# Side-chain preferences of an antibody Fv against a DUF4325 protein

A surface that mixes aliphatic and aromatic side chains with charged groups and exposed backbone poses a double problem: a binder has to cover the nonpolar parts without leaving polar groups buried and unpaired. The target here, a DUF4325 domain-containing protein from Gammaproteobacteria, presents such a site across its helices and adjoining loops.

Target sequence: MINFEKLGGRVYVGRPDGVLARKYFKIDEYEQEKNFPVEIFFPDNARTLTSSFFLGMFGNSVRTAGSKEGFLTRFKFTANSQIMAEVDAGISEALSARK

Starting Fv: VH: QVQLVQSGAEVKKPGASVKVSCKGSGYTDGLAYIHWVRQAPGQRLEWIGEINTEDGETKYNQKFKGRVTLTVDISASTAYMELSSLRSEDTAVYYCARSPSLPPFGGVFIIWGQGTLVTVSS VL: DVVMTQSPLSLPVTPGEPASISCRSSQSLVDSYGNIQLNWYLQKPGQSPQLLIYGASNRYSGVPDRFSGSGSGTDFTLKISRVEAEDVGVYYCMQGLQLPHTFGQGTKVEIK

The two are predicted to dock like this:
């Protein structure tokens, strides 16, 4: 389980910060071991999750899963509606490089 | 690209105060921890304190308690360090550095300012 | 305060040679999630420090893969597989677990 309350703060911005968070929660180990689903919790007062942060933390996982549905089977998000919309936007951005 | 640009070198007498500025350029929200670190000639780096640019909350190295004040002007994307009651041993290069606002990354100084030389001489 | 101790303090090298720098902390740097709060910085001559490695072993964006970090608990190592002229400067380890954040003495890497 990954709980963003353990990070502190309510604003999650910047691709370098997302990359740091990915390493901090050891998401690469979950991927390598196929230890899914990974539960992701945001605090109720979370305010911002930018696409850049999301791509830094989860972008590789979205691309590896190959689809929004595949990714969300592996990573289960619990957050307020604003953060959920930002998760959805981040997933779309990670997948948008195709044609 | 995020950059931190510091104010210019200062020459001060013992007992005076100095205020060094640190302006974020290319970093739109300015919402991060800004740390202050100094390096006296021939000495190791020394952490002075940090300020959360979101809410202005500060934490200080107790070594500097009572002599250092960190502030931020969010509208100007500028952090300030003021050091009072200067002594000759305060002669150093003073750096500002940015870390993420997230507590586990508080020691990860991603971007550093160019440094400000403060010379304290009688 | 957590005391950080580096060795060697001076490290003359020939370009193309490997370099290895030790850092020891006076207490464990492992956080409650099992991550290591040990970072490495390089201060090139006339420049401000720059981040190389965070979390003991994670290269920061843009850092060449000749740099690697390892270690856990209290004993850490930075390795440069083949030193280049641009790698000269002073290397610092730093703990980010407790306030005040504290640095090692620095290791000066120079071309002999």
């Amino acid at each position: 389980m990954i709980n963003f309350e353990k990070l502190g703060g309510r604003v999650y911005v910047g691709r370098p910060d997302g990359v740091l968070a990915r390493k901090y929660f050891k998401i690469d180990e979950y991927e390598q071991e196929k230890n899914f689903p990974v539960e992701i919790f945001f605090p109720d007062n979370a305010r911002t999750l930018t696409s850049s942060f999301f791509l830094g933390m989860f972008g590789n996982s979205v691309r590896t899963a190959g689809s929004k549905e595949g990714f969300l089977t592996r990573f289960k998000f619990t957050a307020n509606s604003q953060i959920m919309a930002e998760v959805d936007a981040g997933i779309s951005e990670a997948l948008s490089a195709r044609k | 690209q995020v950059q931190l640009v510091q104010s210019g070198a200062e020459v001060k007498k013992p007992g005076a105060s100095v205020k060094v500025s640190c302006k974020g350029s290319g970093y739109t929200d300015g919402l991060a921890y800004i740390h202050w670190v100094r390096q006296a000639p021939g000495q190791r780096l020394e952490w002075i304190g940090e300020i959360n640019t979101e809410d202005g909350e500060t934490k200080y190295n107790q070594k500097f308690k009572g002599r250092v004040t960190l502030t931020v002007d969010i509208s100007a994307s500028t952090a300030y360090m003021e050091l009072s009651s200067l002594r000759s041993e305060d002669t150093a290069v003073y750096y500002c550095a940015r870390s993420p606002s997230l507590p586990p990354f508080g020691g990860v100084f991603i971007i550093w300012g160019q440094g400000t030389l403060v010379t304290v001489s009688s | 305060d957590v005391v950080m101790t580096q060795s060697p303090l001076s490290l003359p090298v020939t370009p193309g040679e490997p370099a290895s720098i030790s850092c020891r902390s006076s207490q464990s740097l492992v956080d409650s999630y099992g991550n290591i709060q040990l970072n490495w910085y390089l201060q090139k001559p006339g420049q401000s420090p720059q981040l190389l490695i965070y979390g003991a072993s994670n290269r920061y964006s843009g850092v060449p893969d000749r740099f690697s970090g390892s270690g856990s608990g209290t004993d850490f190592t930075l390795k440069i597989s083949r030193v280049e002229a641009e790698d000269v400067g002073v290397y610092y380890c730093m703990q980010g677990l407790q306030l005040p954040h504290t640095f090692g003495q620095g290791t000066k890497v120079e071309i002999k």

All structures and outcomes are computed by a prediction model and may not reflect real binding. Numbering is sequential along each chain and follows no antibody scheme. Binder residues are prefixed VH or VL, and all others belong to the target. Each trial is compared with the parent sequence, the best design up to that point.

## Contacts around target Pro16 and Asp17

Trial 1 introduces VH R98N at the base of CDR-H3, where the arginine forms a salt bridge with target Asp17. The mutation probably makes no difference to predicted binding, and the parent sequence is kept. The shorter, neutral asparagine has no lasting contact with the target. The ion pair may contribute little overall, as is common when water competes for both charges.

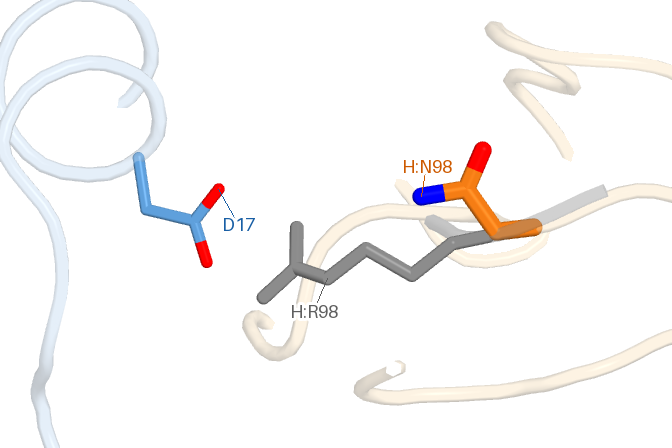
VH R98N beside target Asp17, with the old side chain in gray, the new one in orange and the target residue in blue. Dashes in these pictures mark polar contacts in a single prediction; the discussion ignores those that don't recur across predictions.

Trial 2 makes VL Y60F in CDR-L2, at a tyrosine that only grazes target Pro16. There is reason to expect that binding becomes neither stronger nor weaker, and the mutation is not retained. Phenylalanine makes no consistent contact, which suggests that neither the hydroxyl nor the glancing touch matters much.

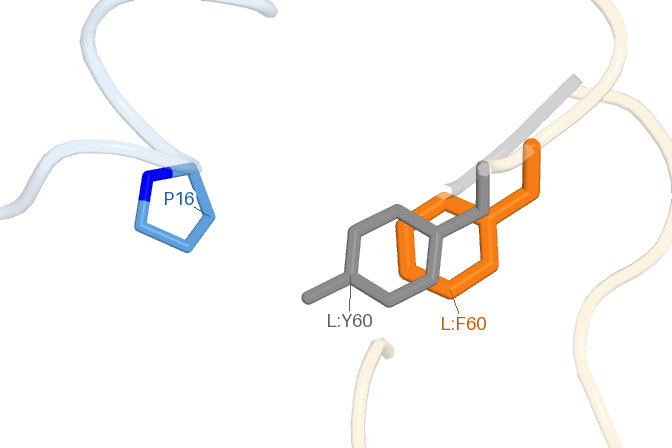
VL Y60F beside target Pro16.

## CDR-H3 against target Leu7 and its neighbors

Trial 3 tests VH F105Y, at a ring that rests against target Leu7, Leu20, Ala21 and Tyr24. One would expect this variant to bind about as tightly as the parent sequence, which stays in place. Tyrosine still packs against Leu20 and Tyr24 and hydrogen-bonds to their backbone, but gives up Leu7 and Ala21. The polar gain may simply offset the lost packing.

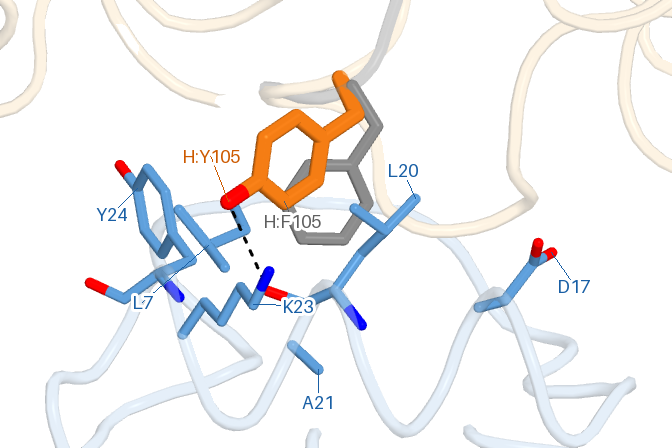
VH F105Y among target Leu7, Leu20, Ala21 and Tyr24.

Trial 4 introduces VH P103R, replacing a proline that lies against target Leu7 and Gly8. The mutation is predicted to improve binding greatly, and the variant becomes the parent sequence. The arginine forms a main-chain hydrogen bond with the backbone of Leu7. Nearby, VH Leu102 trades Tyr12 for Asp17, VH Pro104 gains Lys6, VL Asp31 gains Tyr24, and VH Phe105 loses Ala21. Proline lacks an amide hydrogen and restricts the chain, so the benefit may owe as much to freeing the backbone as to adding arginine.

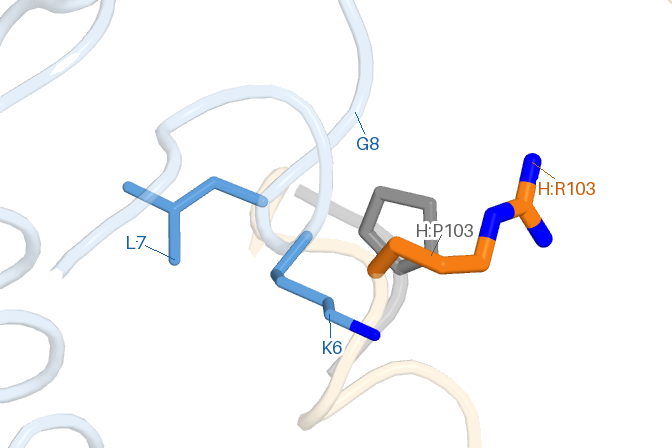
VH P103R beside target Lys6, Leu7 and Gly8.

Trial 5 makes VH L102G, removing a side chain that contacts target Leu7, Asp17, Ala21 and Phe53. There is reason to expect weaker binding, so leucine stays. Glycine only brushes Leu7. VH Asp29 gains hydrogen bonds to Gly14 and Thr50, while VH Pro104 and VL Ser32 lose their contacts with Lys6. The likely cost is an uncovered hydrophobic patch, perhaps with a more mobile loop.

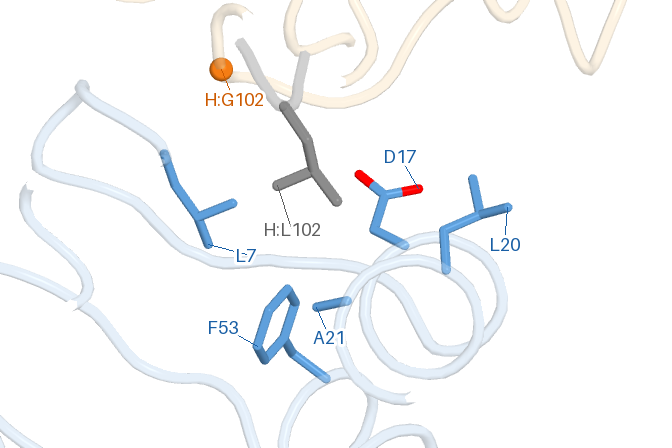
VH L102G among target Leu7, Asp17, Ala21 and Phe53.

## CDR-H3 and CDR-L2

Trial 6 combines VH G106R/VL N58D. The CDR-H3 glycine has no regular target partner, whereas the CDR-L2 asparagine packs against target Lys23 and hydrogen-bonds to it. One would expect this variant to bind more tightly than the parent sequence, and both mutations are carried forward.

VH Arg106 makes no persistent contact either, and VL Asp58 keeps the packing but not the hydrogen bond. The Fv shifts on the target: VH Asp29 gains hydrogen bonds to Thr50 and the Gly14 backbone, while CDR-H3 loses some packing against Lys6, Leu20 and Ala21. A negative charge near Lys23 or a reshaped CDR-H3 could help, but neither mutation can be credited alone.

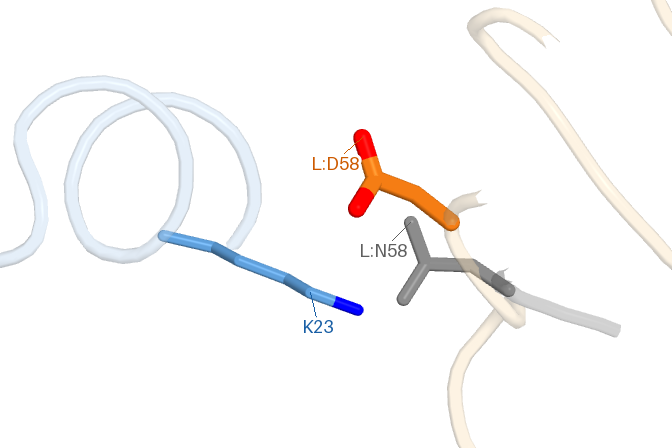
VL N58D beside target Lys23.

Trial 7 tests VH L102F, where leucine now touches target Leu7, Tyr12, Asp17 and Phe53. In the model, the mutation probably impairs binding, and it is dropped. Phenylalanine reaches the same residues, but VH Arg103 loses a hydrogen bond to the Lys6 backbone. The larger, flat ring may fit this patch only by disturbing its neighbor in the loop.

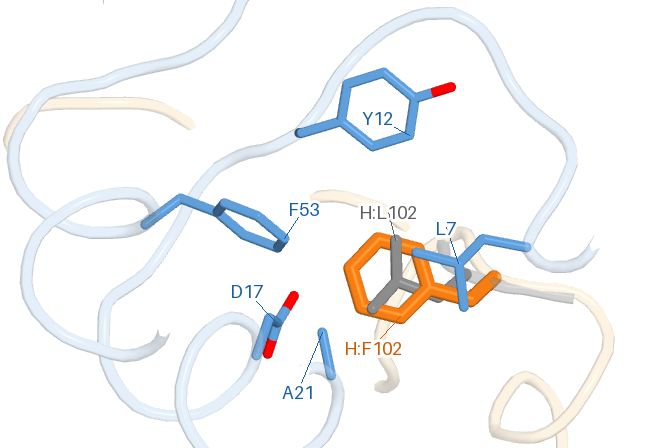
VH L102F among target Leu7, Tyr12, Asp17 and Phe53.

## CDR-H1 and the target loop at Val13

Trial 8 introduces VH G30R at a glycine in marginal contact with target Val13. There is reason to expect essentially unchanged binding, and the parent sequence stands. Arginine packs against Val13, and VH Asp29 exchanges its Thr50 contacts for new ones with Gly14 and Arg15. The salt bridge from VH Glu54 to Arg47 disappears, so gains and losses plausibly cancel.

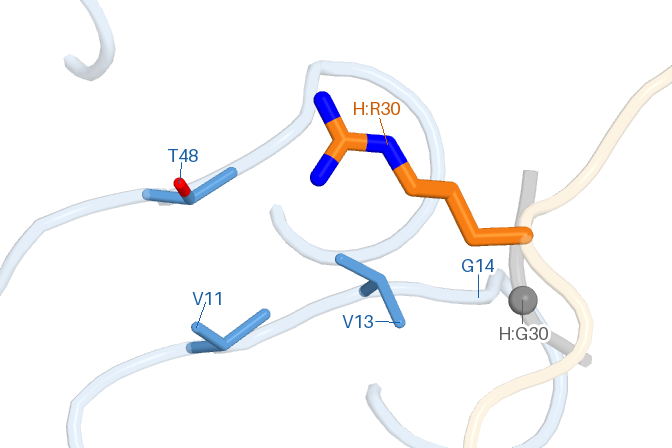
VH G30R near target Val11, Val13, Gly14 and Thr48.

## The target helix from Asp17 to Tyr24

Trial 9 makes VL N35W/R59D. The CDR-L1 asparagine lightly touches target Tyr24, and the CDR-L2 arginine has a backbone hydrogen bond with target Lys23. One would expect this variant to bind more weakly than the parent sequence, and neither mutation is kept. Tryptophan lies against Tyr24 and VH Ile110 gains Pro16, but the aspartate scarcely reaches Lys23. The indole's bulk or the lost hydrogen bond could be responsible, and the trial does not separate them.

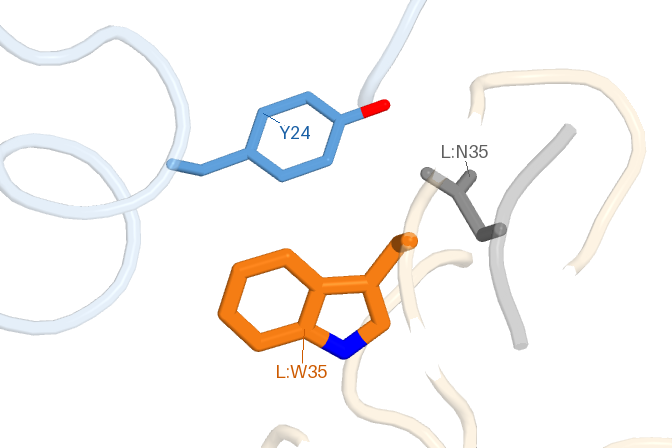
VL N35W beside target Tyr24.

Trial 10 tests VH I110Y in CDR-H3, where isoleucine rests on target Leu20. The mutation is predicted to impair binding and is set aside. Tyrosine retains Leu20, adds packing against Pro16 and hydrogen-bonds to Asp17. These added contacts do not explain the result.

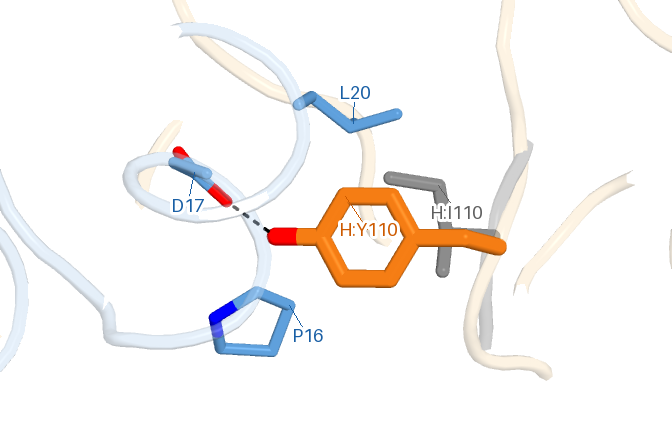
VH I110Y near target Pro16, Asp17 and Leu20.

Trial 11 introduces VL N35D, again at the asparagine that skims target Tyr24. There is reason to expect stronger binding, and this variant becomes the parent sequence. Aspartate packs against Tyr24 and hydrogen-bonds to it. VH Arg103 also gains a hydrogen bond to Tyr24, although VH Asp29 lets go of Gly14 and Thr50. A carboxylate is a good acceptor for a phenolic hydroxyl, so the mutation likely helps both chains hold the tyrosine without adding bulk.

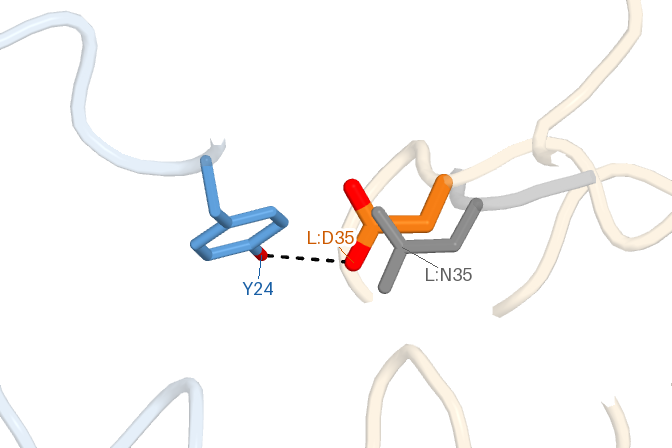
VL N35D beside target Tyr24.

## The VH loops near target Asp17 and Phe53

Trial 12 makes VH T53P/S101N. The CDR-H2 threonine has no stable target contact, and the CDR-H3 serine just reaches target Asp17. One would expect weaker binding than with the parent sequence, which is retained. Proline likewise stays clear of the target, and asparagine remains marginal at Asp17. VH Thr28 and VH Asp29 gain hydrogen bonds, while VH Leu102 loses Asp17. Altered loop geometry is a possible cause, but the contacts implicate neither mutation clearly.

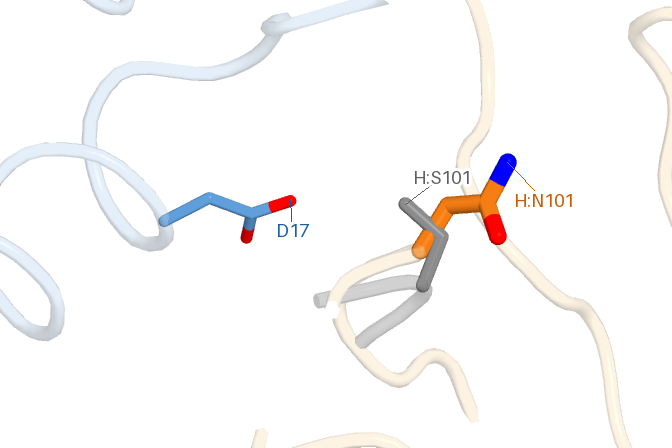
VH S101N beside target Asp17.

Trial 13 tests VH L102W, with leucine in this parent sequence lying against target Leu7, Asp17 and Phe53. The mutation probably impairs modelled binding severely, and it is rejected. Tryptophan keeps those partners and adds Tyr12 and Ala21, and VH Asp29 also gains contacts. Taken with the glycine and phenylalanine variants, this suggests a patch that needs filling but accommodates a branched aliphatic group better than a bulky ring.

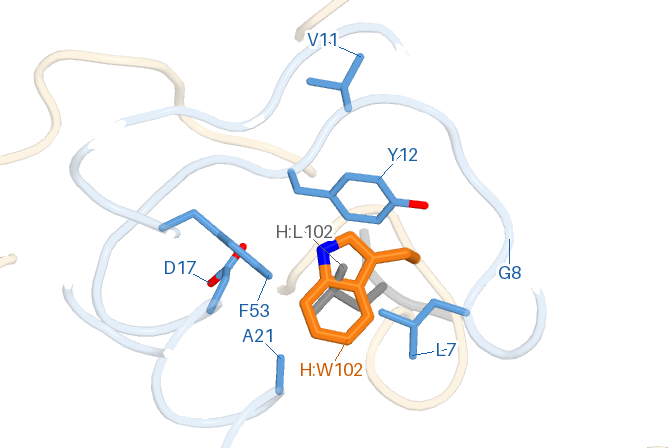
VH L102W among target Leu7, Tyr12, Asp17, Ala21 and Phe53.

## The CDR-L1 and CDR-H1 flanks

Trial 14 introduces VL Y33K in CDR-L1, where the ring leans on target Lys6. There is reason to expect that this weakens binding, so tyrosine is kept. The new lysine finds no lasting partner, and CDR-H3 packing rearranges toward Leu7, Tyr12 and Ala21 and away from Asp17. Loss of the aromatic surface, perhaps compounded by repulsion between the lysines, is the likely reason.

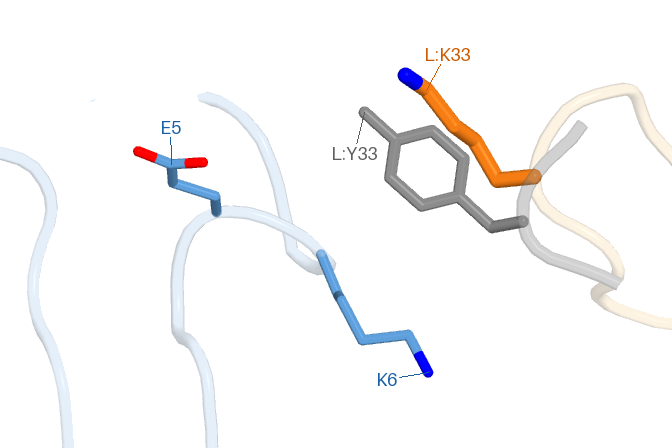
VL Y33K near target Glu5 and Lys6.

Trial 15 makes VH D29I/S101E. The CDR-H1 aspartate grazes target Val13 and Ser52, and the CDR-H3 serine grazes target Asp17. One would expect this variant to bind less tightly than the parent sequence, and it is not adopted. Neither new side chain engages the target, and the Fv shifts, with the same CDR-H3 packing changes as in trial 14. Glutamate may be repelled by Asp17, or isoleucine may forfeit polar contacts open to aspartate, but their effects are not isolated.

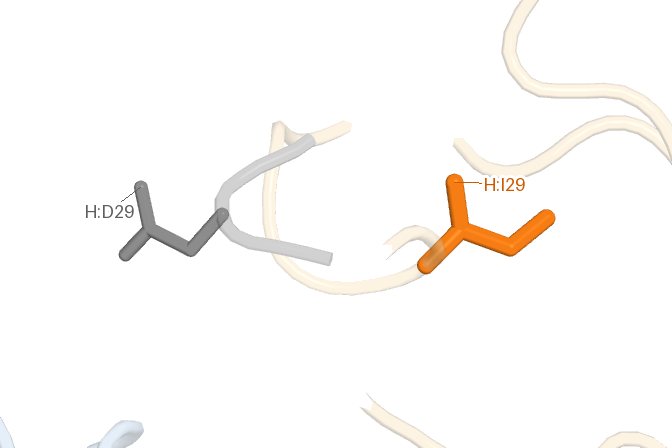
VH D29I, with the old binder overlaid on the new pose and no target residue near enough to draw.

## The assembled interface

The best design overall comes from trial 11 and carries VH P103R/G106R and VL N35D/N58D. It is predicted to bind far better than the starting Fv, and its interface is modelled with confidence.

Final Fv: VH: QVQLVQSGAEVKKPGASVKVSCKGSGYTDGLAYIHWVRQAPGQRLEWIGEINTEDGETKYNQKFKGRVTLTVDISASTAYMELSSLRSEDTAVYYCARSPSLRPFRGVFIIWGQGTLVTVSS VL: DVVMTQSPLSLPVTPGEPASISCRSSQSLVDSYGDIQLNWYLQKPGQSPQLLIYGASDRYSGVPDRFSGSGSGTDFTLKISRVEAEDVGVYYCMQGLQLPHTFGQGTKVEIK

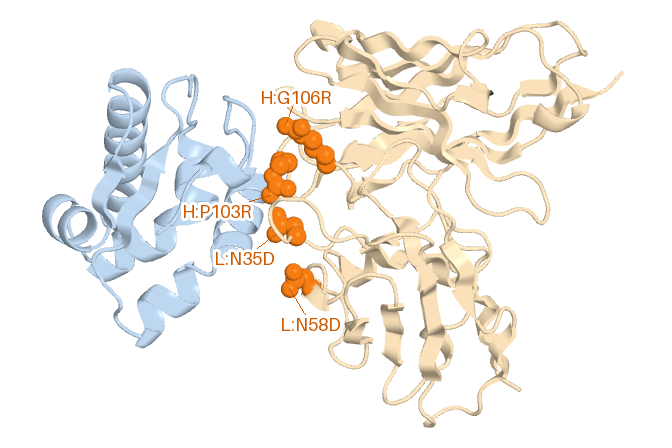
The final complex, with the target in pale blue, the binder in pale orange and side chains that differ from the start as orange spheres.

The predictions favor an interface carried by VH residues 102 to 105. VH Leu102 covers target Leu7, Asp17 and Phe53, where a medium-sized aliphatic side chain fares best among those tried. VH Arg103, strongly preferred to proline, hydrogen-bonds to the backbone of Lys6 and Leu7 and to Tyr24. VH Pro104 packs against Leu7 and Tyr24, and VH Phe105 covers Leu20 and Tyr24, a role that tyrosine fills about equally well.

Around this core, the predictions favor a small hydrogen-bond acceptor, VL Asp35, at target Tyr24 and an aromatic ring, VL Tyr33, against target Lys6. VH Arg106 and VL Asp58 are supported only as a pair. VH Leu31 on Val11 and the salt bridge from VH Glu54 to Arg47 complete the site, although neither position is varied here.

The predictions disfavor glycine or large rings at VH 102, tyrosine at VH 110 and lysine at VL 33, as well as the pairs VL N35W/R59D, VH T53P/S101N and VH D29I/S101E. Touching more of the target does not reliably help. This site appears to reward side chains of fitting size and well-placed hydrogen bonds around target Leu7 and Tyr24.